The target was the coil containing protein from unclassified Caudoviricetes.

Target sequence: MFDFEDNKELVVCSKPPVNGNICEKFIAIDTNLTKLVMMWSDELNGFVVEATDVVYTYEQLERDFDKFVWVKNNEH

Starting antibody Fv, with VH and VL each numbered sequentially: VH: EVQLVESGGGLVQPGGSLRLSCAASGFTFSSGAMHWVRQAPGKGLEWVASIRLSTGKTYYADSVKGRFTISADTSKNTAYLQMNSLRAEDTAVYYCARGYGDSEDWDAMDYWGQGTLVTVSS VL: DIQMTQSPSSLSASVGDRVTITCRASQSIIEFLAWYQQKPGKAPKLLIYSASTLQSGVPSRFSGSRSGTDFTLTISSLQPEDFATYYCQQYLVAPFTFGEGTKVEIK

A model of the two together, with the target as the first chain:
């Protein structure tokens, strides 16, 4: 589902995306290869797992996941 | 120029301990990762441990978990591998390596030290 | 854990030959695969990262490609200094596992 083969430039980082709209969606990956698609929600004041109501704080993402991957935003 | 120099290898009996050091120069210990990778005589590369410099988060291969501890001292630009309860199968050349780190952290190991030999034998 | 299956384990080739080495990940690692070269008695050297990006100072005869979980290192025209052992490594998540290696020998 999240196959980045379409020549889009990817960002991989050991830290969650910071506020400032680096991306609309990102993948959080833990060492068990659990991959969750998330996005920031102003309404819930946190990172929401796509298609769920599960919310993570920045600190919880740093604790529970090892890598974060998203498509680089070249417009800004 | 980036340089990594390992030290602290030697001959040790089973059950013994050694502390390896990896002295870095040519870059600042501020981001990215440091890794230890070992190679037993005539064998391939085996990842051992990693530390992310910005967070201090550590990772270990199952074969060394609980016995080895990776650490870093950013004021000395030095990474360490404390190896306790050593076994014959820990005999290897131990390399330290740098993982490039910026806002786009990679654990690809772009610079390696020369290696230090650890021999665990009665 | 992500297993990296590298093939062949060894090959013999002549100077000027096109050489292809493959690596398969047991699970998706996206593009986060590196290739290393190691000569006897020396530390490994990074050749390629992100599956296809050449590290600075690496000759252009080296190239990498990805198709799904299958990764390929190609040497377009083998040179005498290319006789070495090559390793792939996934670096998406720990444990950062290596392939078993491919020894490239002179024929």
């Amino acid at each position: 589902m999240f196959d980045f083969e379409d020549n889009k430039e990817l960002v991989v980082c050991s830290k969650p995306p910071v506020n400032g709209n680096i991306c609309e969606k990102f993948i959080a990956i833990d060492t068990n290869l659990t991959k969750l698609v998330m996005m920031w929600s102003d309404e819930l004041n946190g990172f929401v797992v796509e298609a769920t109501d599960v919310v993570y704080t920045y600190e919880q993402l740093e604790r529970d996941f090892d890598k974060f991957v998203w498509v680089k935003n070249n417009e800004h | 120029e980036v340089q990594l120099v390992e030290s602290g290898g030697g001959l040790v009996q089973p059950g013994g301990s050694l502390r390896l050091s990896c002295a870095a120069s040519g870059f600042t210990f501020s981001s990215g990762a440091m890794h230890w990778v070992r190679q037993a005589p005539g064998k391939g590369l085996e990842w051992v441990a990693s530390i992310r410099l910005s967070t201090g988060k550590t990772y270990y291969a199952d074969s060394v978990k609980g016995r080895f501890t990776i650490s870093a001292d950013t004021s000395k630009n030095t990474a360490y591998l404390q190896m306790n309860s050593l076994r014959a199968e820990d005999t290897a050349v131990y390399y330290c390596a740098r993982g490039y780190g910026d806002s786009e952290d990679w654990d690809a190991m772009d610079y390696w030290g020369q290696g230090t030999l650890v021999t665990v034998s009665s | 854990d992500i297993q990296m299956t590298q093939s062949p384990s060894s090959l013999s080739a002549s100077v000027g030959d096109r050489v292809t080495i493959t690596c398969r990940a047991s699970q998706s690692i996206i593009e986060f695969l590196a290739w290393y070269q190691q000569k006897p008695g020396k530390a490994p050297k990074l050749l390629i990262y992100s599956a296809s990006t050449l590290q600075s100072g690496v000759p252009s005869r080296f190239s990498g490609s990805r198709s799904g979980t299958d990764f390929t290192l190609t040497i377009s025209s083998l040179q005498p200094e290319d006789f070495a052992t090559y390793y792939c490594q996934q670096y998406l998540v720990a444990p950062f596992t290596f392939g078993e290696g491919t020894k490239v020998e002179i024929k």

All structures and binding effects here were computed by prediction, not measured.

With VH D105A in CDR-H3, the predicted association with the target seemed to deteriorate. The edit removed a negative charge, but neither this mutant nor the starting design had a reliable pose, so no contact could explain the difference. The starting design remained the template.

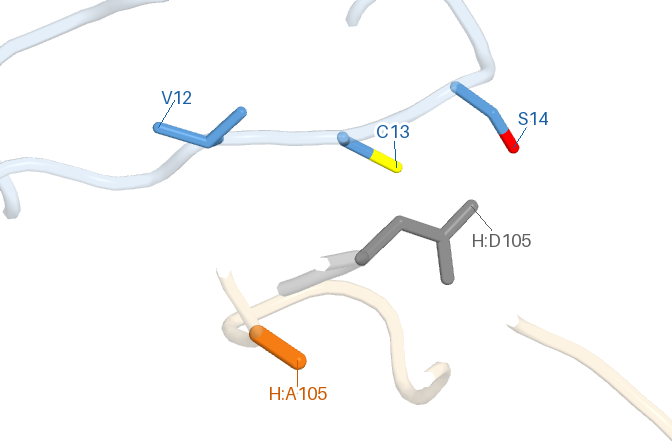
VH D105A near target V12, C13 and S14, with the old side chain gray, the new one orange and target residues blue, as in all close-ups. Here and below, any dashes link polar atoms that lie close in one sampled model; the discussion ignores those that don't recur across predictions.

Following VH Y100G, also in CDR-H3, the binder was predicted to bind far more strongly. A well-defined pose emerged, although the glycine itself made no lasting contact with the target. Removing the bulky ring, or freeing the backbone, may have let the rest of the loop settle into place. This mutant became the template.

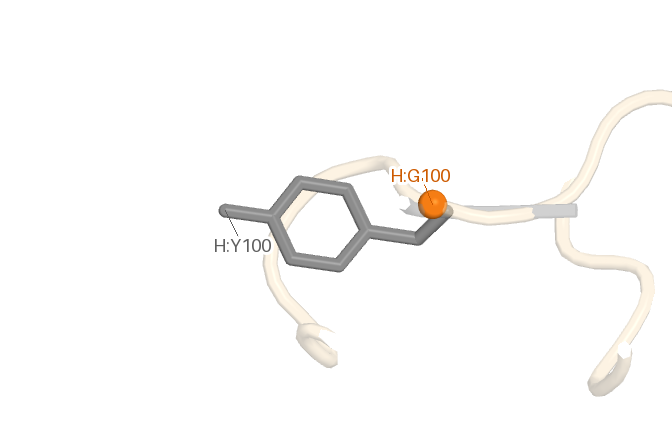
VH Y100G, with the old binder laid onto the new pose and no target residue near enough to draw.

With VH R52L and D105Q plus VL F32P and Y91S, the modelled binder held the target far less firmly. VH R52 lost its salt bridge to target D66 and its hydrogen bonds, and VH D105 traded a salt bridge to target K67 for a hydrogen bond to the target V12 backbone. VL F32 had covered target V12, C13, K67 and V69, whereas proline reached only V12. VL S91 kept the backbone hydrogen bond to target K67. New contacts elsewhere evidently did not compensate, and the template stayed.

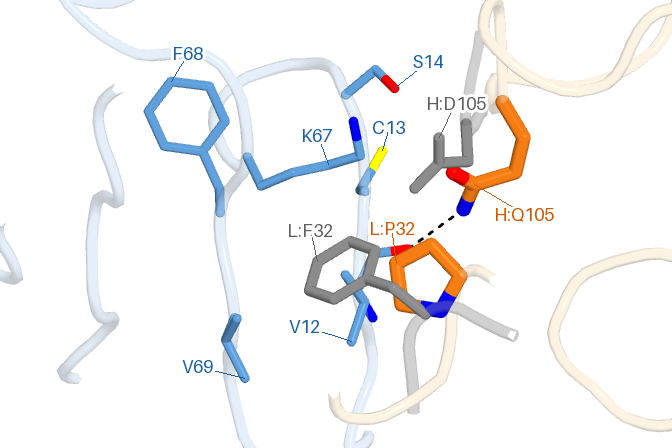
VL F32P and VH D105Q with target V12, C13, S14, K67, F68 and V69.

Judged against the template, VH W106Y, A108I and D110S together with VL E31Q conferred improved predicted binding. Like the tryptophan, VH Y106 lay against target S14 and K15 and made a backbone hydrogen bond to S14. VL Q31 still rested on target L10 and V12, now without a charge beside those nonpolar residues. VH 108 and 110 had no stable target contact before or after. Elsewhere, VH K57 gained a hydrogen bond to the target F65 backbone and VH D105 one to the target S14 backbone, while VH E104 left target K15. No single edit could be credited, and all four entered the template.

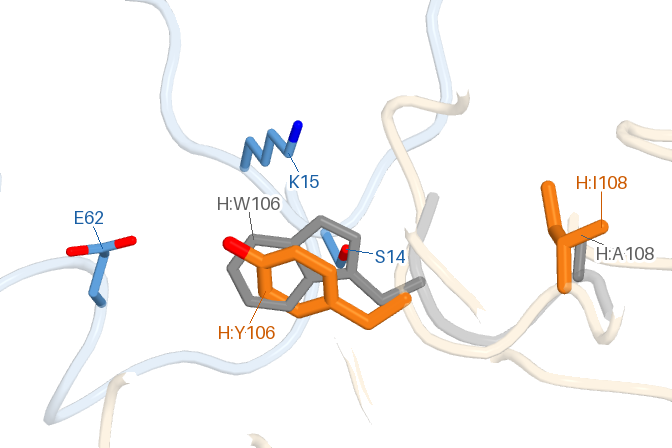
VH W106Y and A108I with target S14, K15 and E62.

When VH T58I was applied in CDR-H2, predicted binding went up. Neither threonine nor isoleucine engaged the target, so the contacts did not explain the gain. The position lay between VH K57 and Y59, which both did, and an indirect effect on them was possible. The edit was carried into the template.

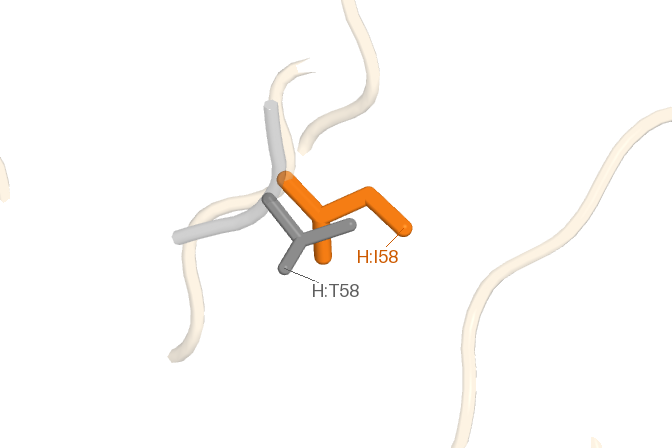
VH T58I, with no target residue within drawing distance.

With VL S50A in CDR-L2, the predicted association seemed to hold. Serine and alanine both only grazed target V12, so the hydroxyl apparently contributed little. The template kept its serine.

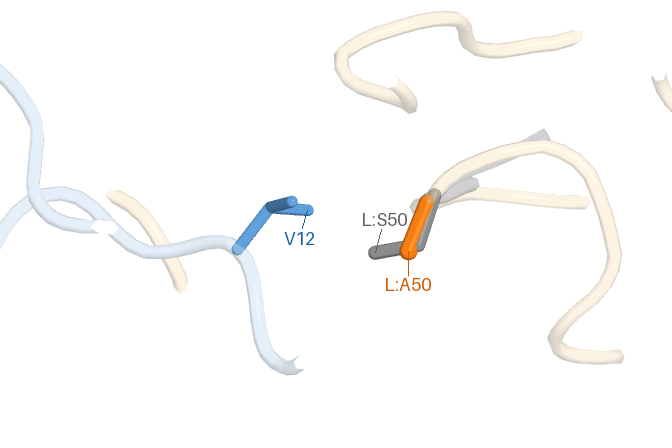
VL S50A beside target V12.

Following VH T55D in CDR-H2, the binder was predicted to bind more weakly. Threonine had rested against target E62, in a helix, but aspartate hardly reached it, and VH Y59 stopped packing against target D66. Repulsion between the new carboxylate and this acidic patch was a likely cause. The edit was dropped.

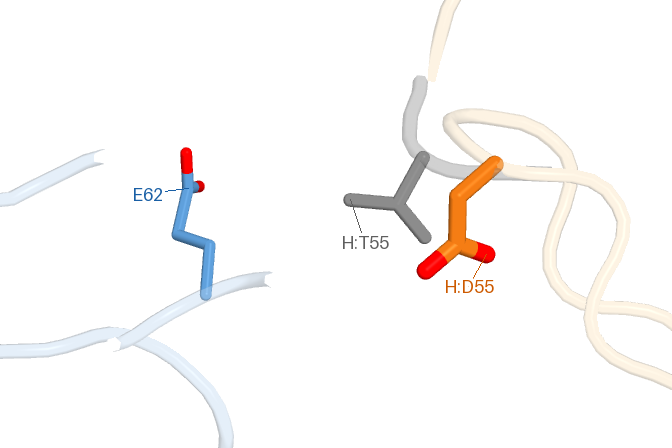
VH T55D beside target E62.

With VL Y91F in CDR-L3, the modelled binder held the target less firmly. The backbone hydrogen bond to target K67 survived, but the VH R52 salt bridge to target D66 disappeared, as did the contact of VH T55 with target E62. The tyrosine hydroxyl had no target partner of its own, so it may have helped to arrange the binding loops. Tyrosine was retained.

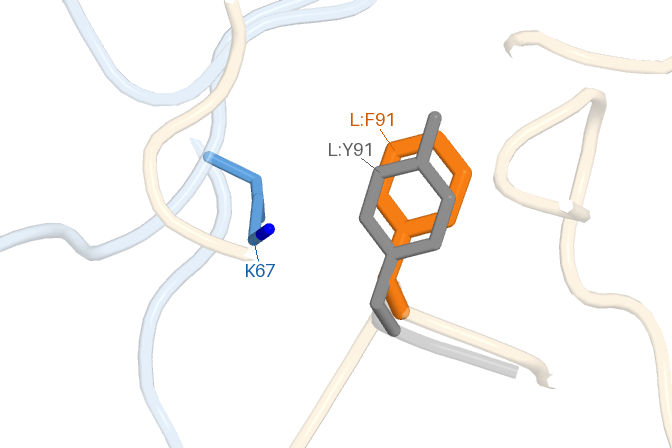
VL Y91F beside target K67.

Against the template, VH D105P with VL Q31Y, F32W and V93K conferred greatly diminished predicted binding. No reliable pose remained. The original residues had engaged target C13, S14 and K67 (VH D105), the strand surface of target L10, V12, C13 and V69 (VL Q31 and F32), and target T31 and L33 (VL V93). A lost salt bridge, crowding by larger rings or a charge beside a leucine could each have contributed. None of the edits was kept.

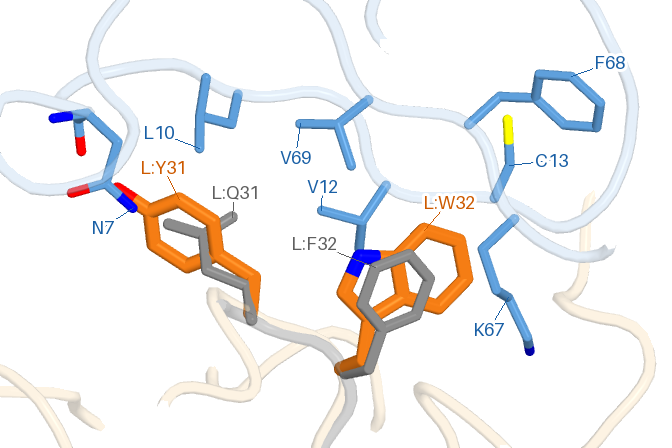
VL F32W and Q31Y, laid onto the earlier design's pose, with target N7, L10, V12, C13, K67, F68 and V69.

When VH Y59R was applied in CDR-H2, predicted binding stayed flat. Tyrosine had lain against target D66 and hydrogen bonded to it, and arginine formed a salt bridge instead. With VH R52 and K57 already pairing with that aspartate in the template, another positive charge perhaps had little to add. The template was unchanged.

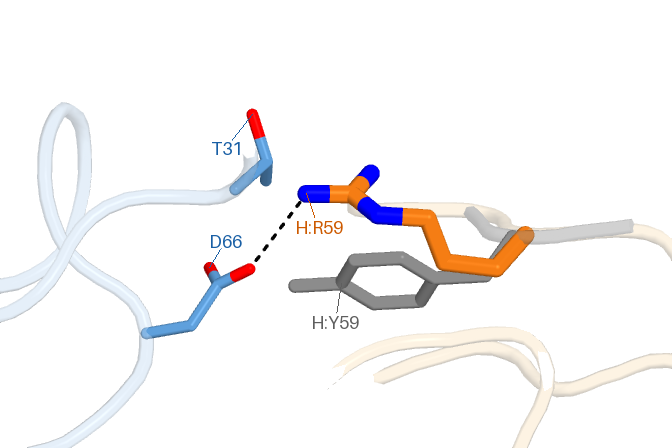
VH Y59R with target T31 and D66.

With VH D102S in CDR-H3, the computed association appeared to hold steady. The aspartate had made a backbone hydrogen bond to target K15, while serine made no persistent contact. That bond therefore looked dispensable, though the edit brought no gain and was not adopted.

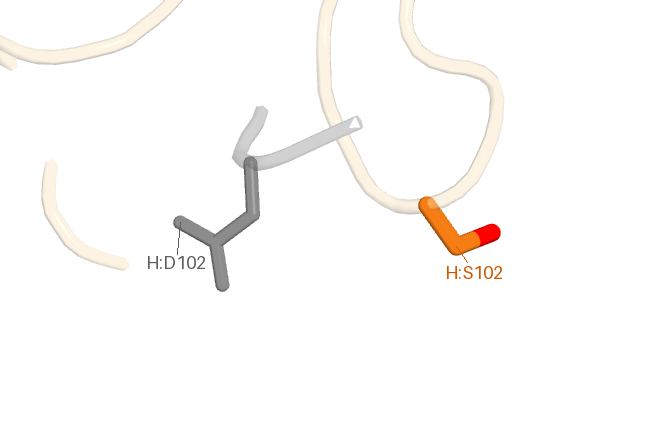
VH D102S, with the old binder laid onto the new pose and no target residue near enough to draw.

Following VL S28G in CDR-L1, the binder was predicted to bind about as strongly as before. Serine had only brushed target E5, and glycine lost even that, as suited a position at the rim of the interface. The template stayed as it was.

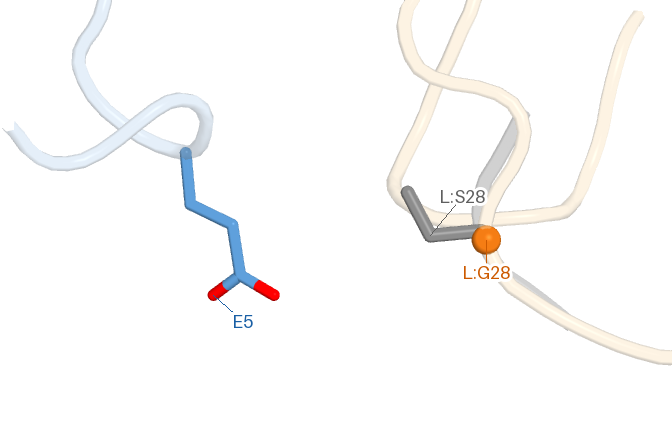
VL S28G near target E5.

With VH R52L alone, the modelled binder held the target far less firmly. This CDR-H2 arginine had packed against target D66, formed a salt bridge with it and hydrogen bonded to its backbone. Leucine could offer neither charge nor a side-chain donor and lost contact, and VH Y59 also stopped packing on target D66. The arginine's pairing apparently far outweighed its closeness to the like charge of target K67. This edit could by itself have accounted for the large drop in the earlier mutant that contained it. Arginine was retained.

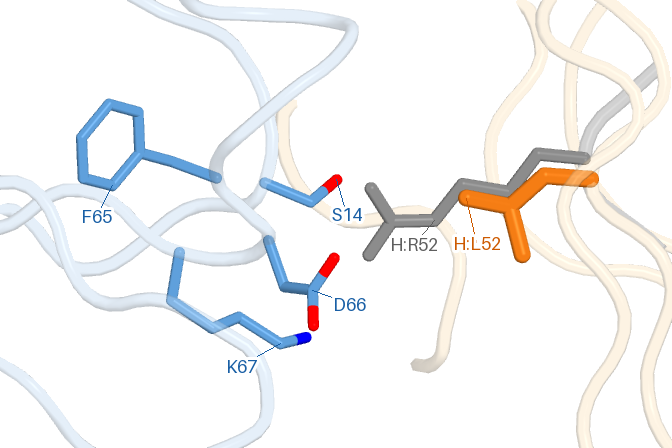
VH R52L with target S14, F65, D66 and K67.

Compared with the template, VL Y91Q conferred diminished predicted binding. The backbone hydrogen bond to target K67 again persisted, but VH D105 no longer packed on target S14, nor VL L92 on target I29. Since neither the ring of phenylalanine nor the polar tip of glutamine had sufficed, the whole tyrosine seemed to support the surrounding loops. The edit was discarded.

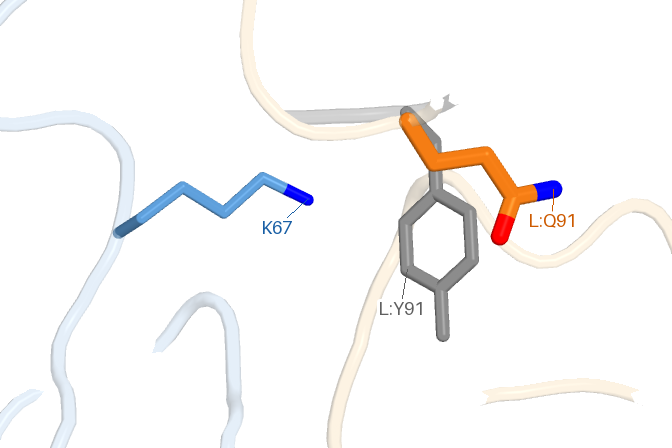
VL Y91Q beside target K67.

When VH D107V was applied with VL S28L, I30L and F32D, predicted binding went down sharply. VH V107 lost the aspartate's salt bridge to target K67. VL D32 formed one instead, but of the ring's packing it kept only that on target V12. VL L30 exchanged target F4 for V12 while staying on V69, and VL L28 made no stable contact. The pose shifted, and VH R52 lost its hold on target D66. The new salt bridge seemed poor compensation, although the edits could not be separated. The template stood.

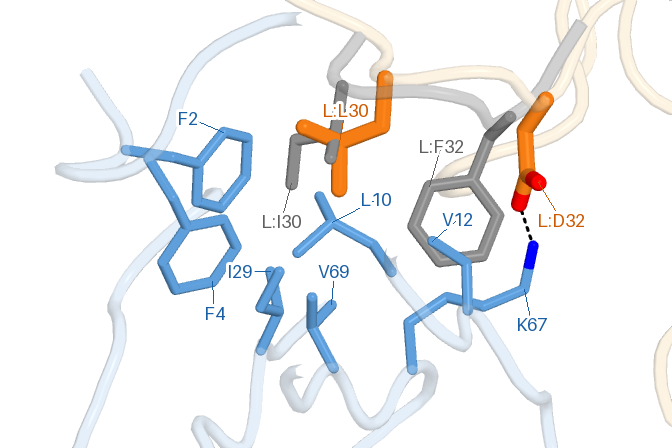
VL F32D and I30L with target F2, F4, L10, V12, I29, K67 and V69.

With VH K57R, G99P and Y106L plus VL I30Y, the predicted association seemed to deteriorate. VH R57 kept the salt bridge to target D66 and the hydrogen bonds to the backbone of target R63 and F65, but lost the bond to E62 and the packing on R63. VH L106 kept target S14 but not K15, and VH 99 stayed clear of the target. VL Y30 left target F4, kept V69 and reached E5, I29 and K35, hydrogen bonding to the last. That wider reach came alongside the loss of the VH R52 salt bridge to target D66, and the set was not kept.

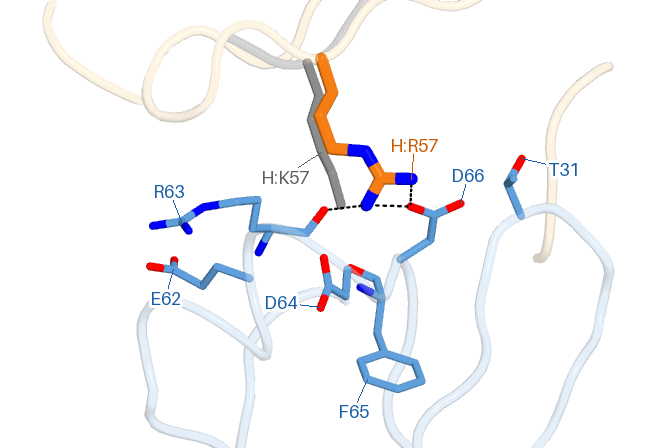
VH K57R with target T31, E62, R63, D64, F65 and D66.

Following VH S31R, Y59W, D105S and D107G, the binder was predicted to bind far more weakly. Its pose could no longer be placed with confidence. In the template, VH S31 in CDR-H1 had skimmed target K15, VH Y59 had hydrogen bonded to target D66, and VH D105 and D107 had each formed a salt bridge with target K67. Removing both acids was a plausible cause, but so were an arginine near a lysine and the bulkier tryptophan. The template remained.

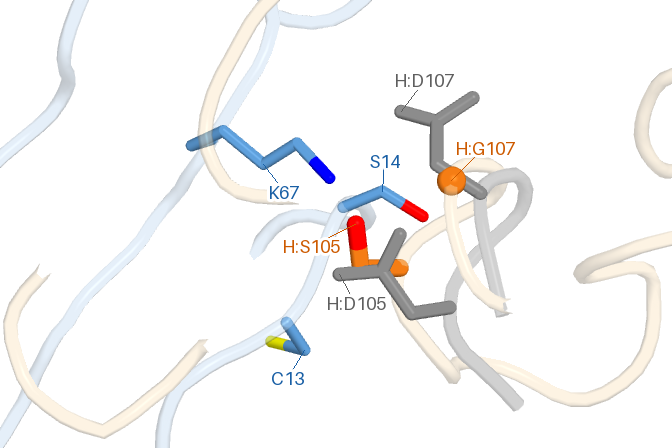
VH D105S and D107G, laid onto the earlier design's pose, with target C13, S14 and K67.

The best design overall was the template reached with VH T58I. It carried VH T58I, Y100G, W106Y, A108I and D110S and VL E31Q, had a confidently modelled interface, and was predicted to bind far better than the start.

Final design: VH: EVQLVESGGGLVQPGGSLRLSCAASGFTFSSGAMHWVRQAPGKGLEWVASIRLSTGKIYYADSVKGRFTISADTSKNTAYLQMNSLRAEDTAVYYCARGGGDSEDYDIMSYWGQGTLVTVSS VL: DIQMTQSPSSLSASVGDRVTITCRASQSIIQFLAWYQQKPGKAPKLLIYSASTLQSGVPSRFSGSRSGTDFTLTISSLQPEDFATYYCQQYLVAPFTFGEGTKVEIK

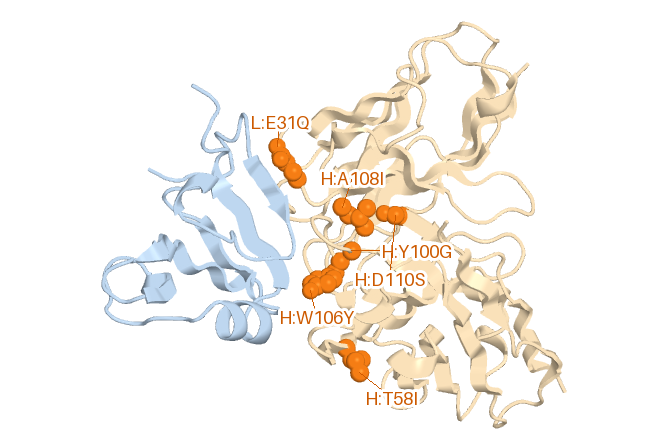
The whole final complex, with the target pale blue, the binder pale orange and side chains that differ from the start as orange spheres.

The predictions favored a binder that met the adjacent target residues D66 and K67 with opposite charges. Target D66 took arginine at VH 52, the clearest single requirement, along with lysine at VH 57 and either tyrosine or arginine at VH 59. Target K67 took aspartates at VH 105 and 107, although in a well-defined pose these were changed only alongside other edits. Target S14 and K15 were met by CDR-H3 backbone hydrogen bonds and an aromatic residue at VH 106.

The target's largely nonpolar strand surface was covered by the light chain, with VL I30, Q31 and F32 on target F4, L10, V12, C13 and V69, and VL L92 and V93 on target I29, T31 and L33. Framework VL R66 added a salt bridge to target E5. Glycine at VH 100, isoleucine at VH 58 and tyrosine at VL 91 were favored, apparently for indirect reasons, while VL 28, VL 50 and VH 102 tolerated small replacements. The predictions argued against a nonpolar residue in place of VH R52, an acid at VH 55 beside target E62, a return to tyrosine at VH 100, and combinations that replaced VL F32 or removed the acids around target K67.